Client: My starting design is an antibody Fv against a LuxR-family transcriptional regulator from Bacillales, possibly just one domain of it.

The target sequence is MADGADQMSMTIHVGGMSRMEAIPHARPLSPREKEVALLIARGYKDEEISKALYISRRRVGEIVCTIKEKWHVRSRVEIGVMVYHLGWLVFNEVRAE

The starting heavy and light chains are VH: QVQLVQSGAEVKKPGASVKVSCKASGYFNEGSSIHWVRQAPGQGLEWIGKIKPESGKTHFNQKFEDRATLTVDRSTSTVYMELSSLRSEDTAVYYCAKRNPLKFDYWGQGTTVTVSS VL: DIQMTQSPSSLSASVGDRVTITCRTSGNVGNWLAWYQQKPGKAPKLLIYNANFLEDAVPSRFSGSGSGTDYTLTISSLQPEDFATYYCQHIYRDPVTFGGGTKVEIK

How does it sit?

Consultant: Numbering each chain sequentially, heavy Pro101 and Leu102 in CDR-H3 rest on a helical surface that includes target Leu38, Leu39 and Ala52, and heavy Lys103 pairs with target Glu35. CDR-H1 meets target Lys51 and Tyr54. The light chain reaches target Lys34, Glu35, Arg42, Arg95 and the loop around Trp88. All structures and outcomes here are computed predictions, with no assay behind them.

Client: The first candidate swaps light Trp32 to Glu in CDR-L1. The tryptophan lies against target Arg42 and Arg95. What happens?

Consultant: The swap is predicted to stabilize the complex, and this candidate becomes the reference. Glu32 forms salt bridges with both arginines, so this positive patch probably gains more from an opposite charge than from an aromatic ring.

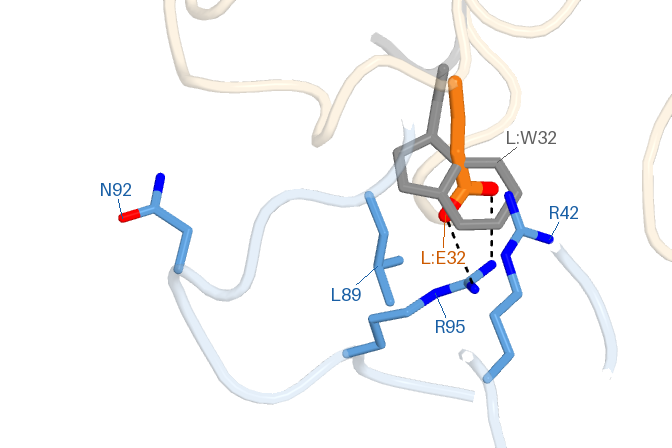
Light Trp32 to Glu near target Arg42 and Arg95, with the old side chain gray, the new one orange and target residues blue. Throughout, dashed lines are the polar contacts of just the one model drawn; the text goes by what most predictions agree on, which may be fewer bonds.

Client: What about light Phe53 to Leu in CDR-L2, where the ring touches target Lys34, Leu38 and Trp88?

Consultant: That candidate is predicted to bind worse than the reference. Leucine reaches only Trp88, and light Tyr49 loses its hydrogen bond to target Glu35. Being hydrophobic seems insufficient here, since the broad ring spans a surface that leucine cannot cover.

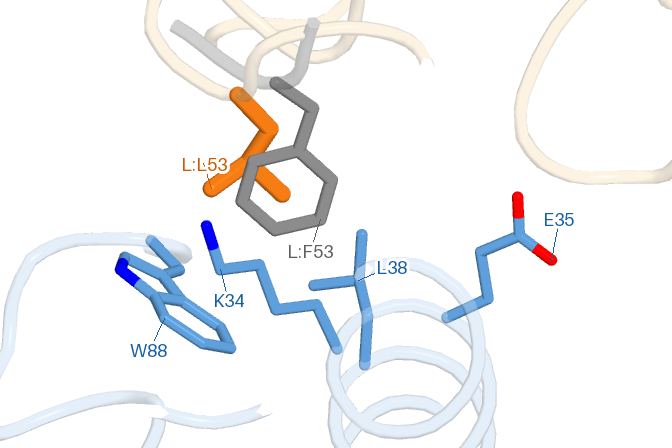
Light Phe53 to Leu, with target Lys34, Glu35, Leu38 and Trp88.

Client: In the same loop, light Asn50 contacts target Leu38 and hydrogen-bonds to the backbone of Trp88. How does Asn50 to Lys fare?

Consultant: It comes out behind in the prediction. The lysine makes neither contact and puts a positive charge near target Arg42. The binder shifts, light Asn31 loses its bond to the backbone of target Gly87, and light Tyr49 leaves target Glu35. Repulsion may contribute, as may the loss of a small amide that fits the site.

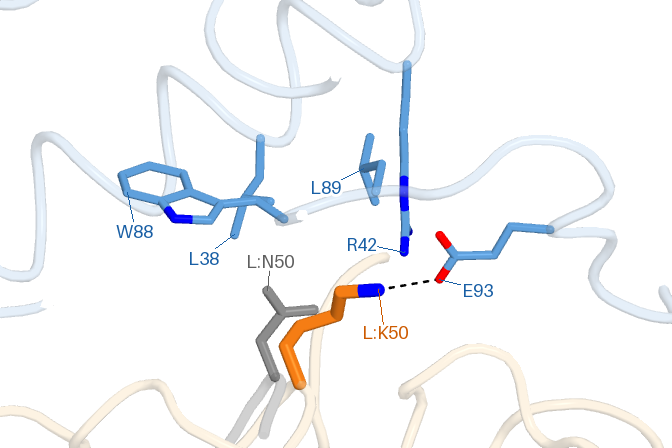
Light Asn50 to Lys, with target Leu38, Arg42 and Trp88.

Client: Heavy Glu30 in CDR-H1 lies against target Lys51 and forms a salt bridge with it. Suppose the swap is Glu30 to Trp.

Consultant: The prediction is essentially unchanged, so the reference stays. Tryptophan finds no lasting contact. Nearby, heavy Asn29 loses a hydrogen bond to target Tyr54 but settles against Lys51, and heavy Tyr27 meets Tyr54. Either the salt bridge is worth little or these neighbors make up for it.

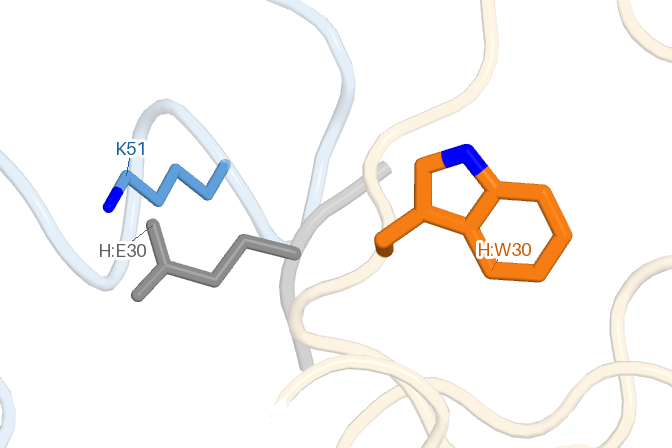
Heavy Glu30 to Trp, with target Lys51.

Client: And light Tyr49 to Ala? That framework tyrosine touches target Glu35 and hydrogen-bonds to it.

Consultant: This candidate is predicted to bind about as well as the reference and is not kept. Alanine makes no steady contact, while elsewhere heavy Tyr106 picks up target Tyr54. The tyrosine appears dispensable, perhaps because heavy Lys103 also serves Glu35. So its lost contacts in other candidates are unlikely to explain their results alone.

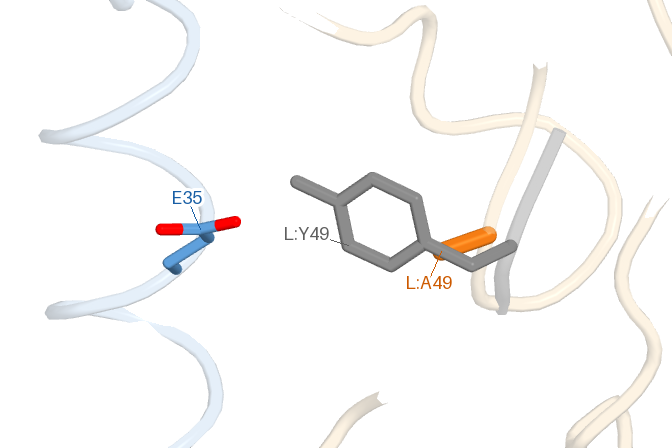
Light Tyr49 to Ala, with target Glu35.

Client: Light Gly30 in CDR-L1 only grazes target Val90. What does Gly30 to Asp do?

Consultant: It is predicted to destabilize the complex. Yet the aspartate gains a hydrogen bond to the backbone of Val90, and light Asn31 gains one to the backbone of target Trp88. The contacts do not explain the setback, though holding a charge against this largely nonpolar loop could be costly.

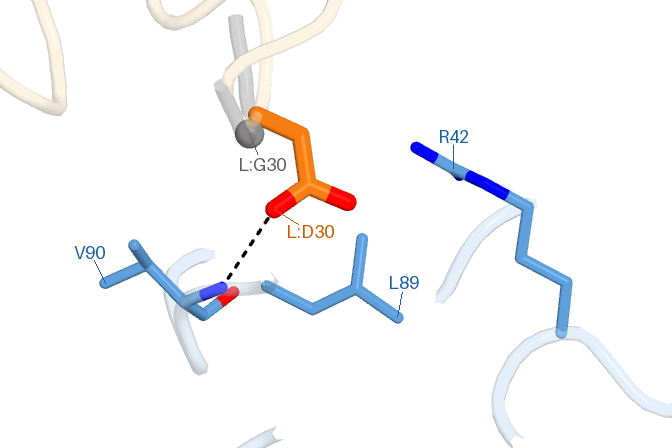
Light Gly30 to Asp, with target Arg42, Leu89 and Val90.

Client: Its neighbor, light Asn31, hydrogen-bonds to the backbone of target Gly87. How about Asn31 to Asp?

Consultant: The candidate falls far behind in the prediction. Aspartate merely rests against target Val90. Two more distant hydrogen bonds also go, from heavy Asn29 to target Tyr54 and from the heavy Pro101 backbone to target Arg42. Asparagine can donate a hydrogen bond to a backbone carbonyl, whereas charged aspartate cannot, which probably explains why so similar a shape is a poor substitute.

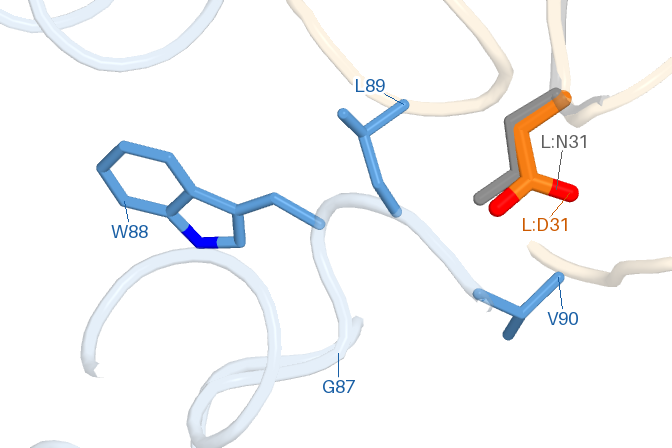
Light Asn31 to Asp, with the old binder overlaid on the new pose and target Gly87, Trp88 and Val90 shown.

Client: Back at light Asn50, with its contacts to target Leu38 and the Trp88 backbone, what does Asn50 to Asp give?

Consultant: It is predicted to bind much worse. Aspartate does form a salt bridge with target Arg42, but both original contacts vanish. As with lysine, light Asn31 lets go of target Gly87 and light Tyr49 of target Glu35. Since either charge loses ground, the likely need is for the neutral amide and its backbone bond, which may also position the neighboring residues.

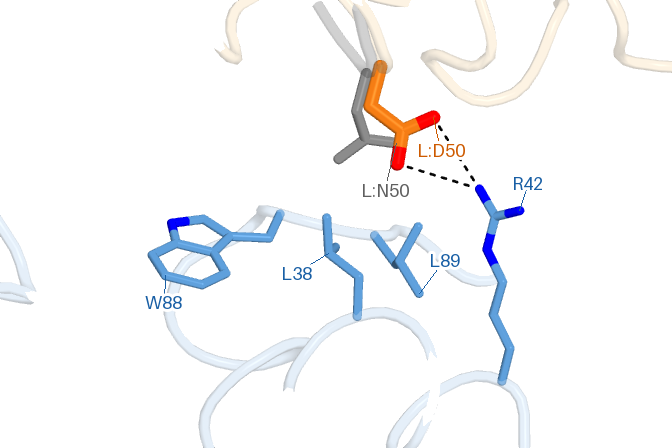
Light Asn50 to Asp, with target Leu38, Arg42 and Trp88.

Client: Light Asn28 in CDR-L1 touches target Asn92. What is the result of Asn28 to Glu?

Consultant: The prediction hardly moves, and the reference stands. Glutamate has no steady partner on the target, which suggests that the original contact is peripheral and contributes little.

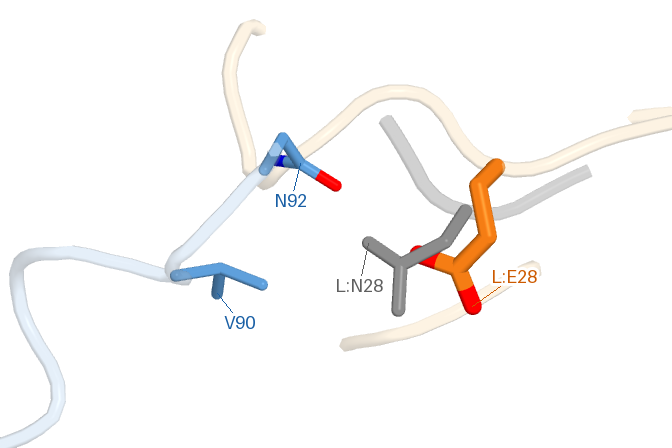
Light Asn28 to Glu, with target Val90 and Asn92.

Client: In CDR-L3, light Tyr92 lies against target Glu93 and Arg95 and hydrogen-bonds to the Glu93 backbone. What about Tyr92 to Trp?

Consultant: The two come out level in the prediction, so tyrosine stays. Tryptophan trades those contacts for one with target Asn92. This stretch near the target's C-terminus may be adaptable enough to accept either ring.

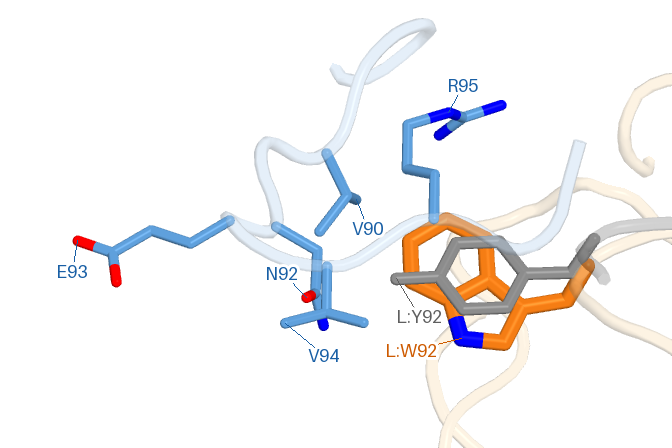
Light Tyr92 to Trp, with target Asn92, Glu93 and Arg95.

Client: Take light Gly30 again, which just brushes target Val90, and swap Gly30 to Phe.

Consultant: Predicted binding stays about the same, and the swap is not carried forward. The ring lies across target Val90, Phe91 and Asn92, but the added contact brings no clear gain. There is evidently room for a side chain, so the trouble with aspartate is more likely its charge than its size.

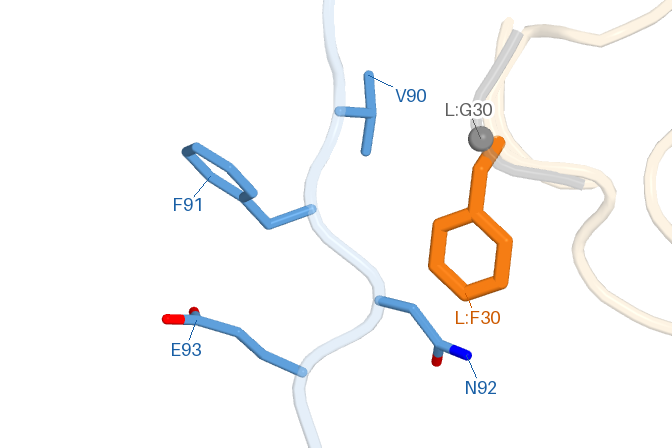
Light Gly30 to Phe, with target Val90, Phe91 and Asn92.

Client: Heavy Arg99 in CDR-H3 has no steady target contact in the reference. What happens with Arg99 to Tyr?

Consultant: The swap is predicted to destabilize the complex substantially. Tyrosine only skims target Arg42, and the contacts offer no explanation for so large a drop. Arginine might support the shape of CDR-H3 or its fit against the light chain, but that is conjecture.

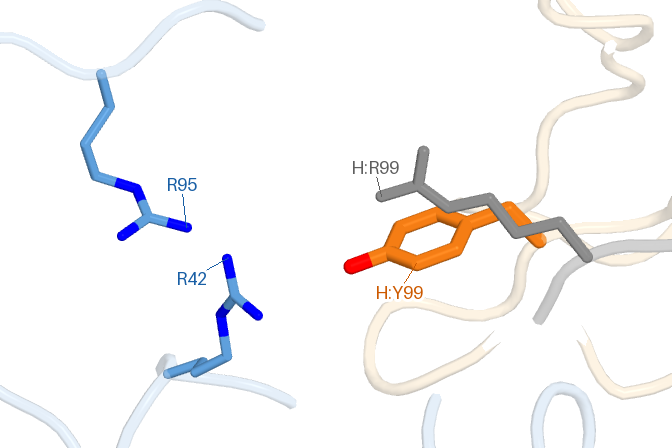
Heavy Arg99 to Tyr, with target Arg42 and Arg95.

Client: Heavy Leu102, in the same loop, nestles against target Glu35, Leu38 and Leu39. How does Leu102 to Asn compare?

Consultant: The prediction puts it behind the reference. Asparagine still touches Leu38 and makes hydrogen bonds to the Glu35 backbone and target Arg42, but it loses Leu39. Heavy Pro101 also leaves target Ala52, and light Tyr49 leaves Glu35. The new polar bonds probably cannot repay the loss of a nonpolar side chain covering two leucines.

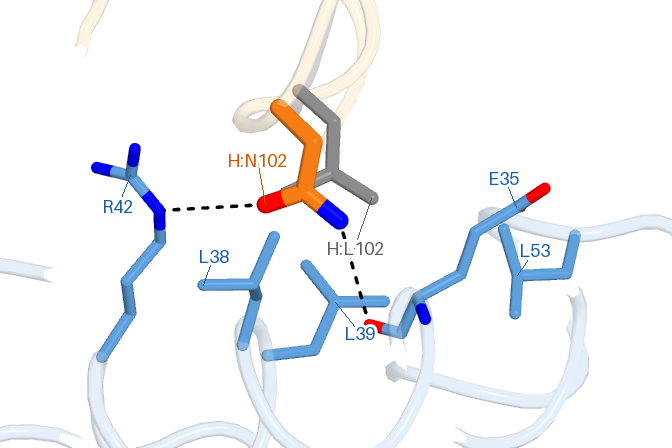
Heavy Leu102 to Asn, with target Glu35, Leu38, Leu39 and Arg42.

Client: Heavy Gly31 in CDR-H1 makes no lasting contact with the target. What does Gly31 to Tyr do?

Consultant: This candidate is predicted to bind better and becomes the reference, carrying light Glu32 with it. The tyrosine fits against target Tyr44, Glu48, Lys51 and Ala52, while heavy Glu30 gives up some contact with Lys51. The ring probably helps by covering a surface that glycine leaves bare.

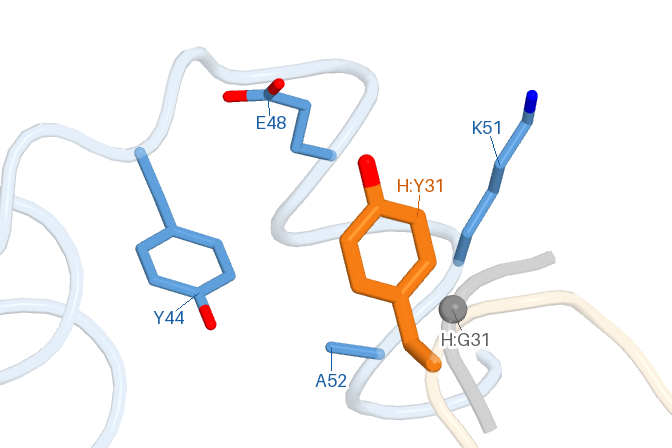
Heavy Gly31 to Tyr, with target Tyr44, Glu48, Lys51 and Ala52.

Client: With heavy Tyr31 now against target Tyr44, Glu48, Lys51 and Ala52, what about Tyr31 to Arg?

Consultant: It comes out far behind the new reference in the prediction. Arginine forms a salt bridge with Glu48 but leaves the other three residues. At target Tyr54, a hydrogen bond from the heavy Tyr27 backbone gives way to one from heavy Lys98. The site appears to reward broad coverage by a ring more than a single charge pair.

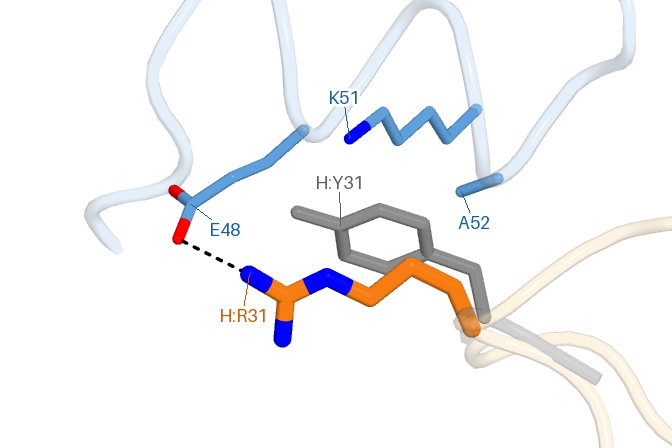
Heavy Tyr31 to Arg, with the old binder overlaid on the new pose and target Glu48, Lys51 and Ala52 shown.

Client: Which design is best overall?

Consultant: The one combining light Trp32 to Glu with heavy Gly31 to Tyr. It is predicted to bind far better than the start, with moderate confidence in the modelled interface. In this model, light Glu32 keeps its salt bridge to target Arg95, though the one to Arg42 is no longer seen.

Its sequences are VH: QVQLVQSGAEVKKPGASVKVSCKASGYFNEYSSIHWVRQAPGQGLEWIGKIKPESGKTHFNQKFEDRATLTVDRSTSTVYMELSSLRSEDTAVYYCAKRNPLKFDYWGQGTTVTVSS VL: DIQMTQSPSSLSASVGDRVTITCRTSGNVGNELAWYQQKPGKAPKLLIYNANFLEDAVPSRFSGSGSGTDYTLTISSLQPEDFATYYCQHIYRDPVTFGGGTKVEIK

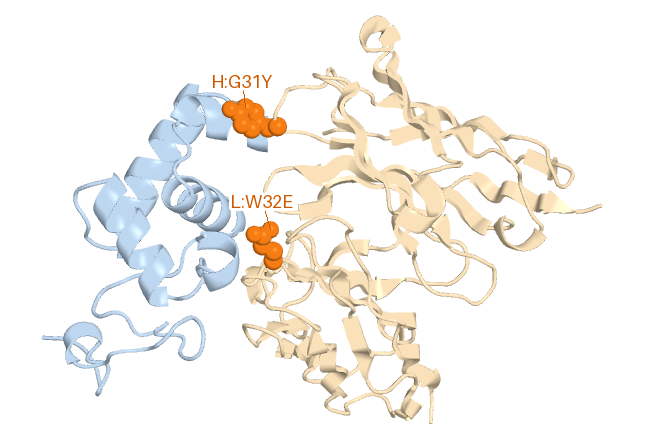
The whole final complex, with the target pale blue, the binder pale orange and side chains that differ from the start as orange spheres.

Client: So what does this target want from a binder?

Consultant: The predictions favor an acidic side chain at light 32, facing target Arg95 and Arg42, and an aromatic ring at heavy 31, covering target Tyr44 through Ala52. Around target Leu38 they favor nonpolar coverage from heavy Leu102 and light Phe53. The backbone of target Gly87 and Trp88 is best met by the neutral amides of light Asn31 and Asn50. Heavy Arg99 is worth keeping, although its role is unclear. Heavy 30 and light 28, 49 and 92 tolerate the swaps tried, without gain.

The predictions argue against aspartate at light 30 or 31, either charge at light 50, a smaller side chain at light 53 and a polar one at heavy 102. Above all, they discourage trading a well-fitted ring, leucine or backbone bond for a new salt bridge or hydrogen bond simply because one is within reach.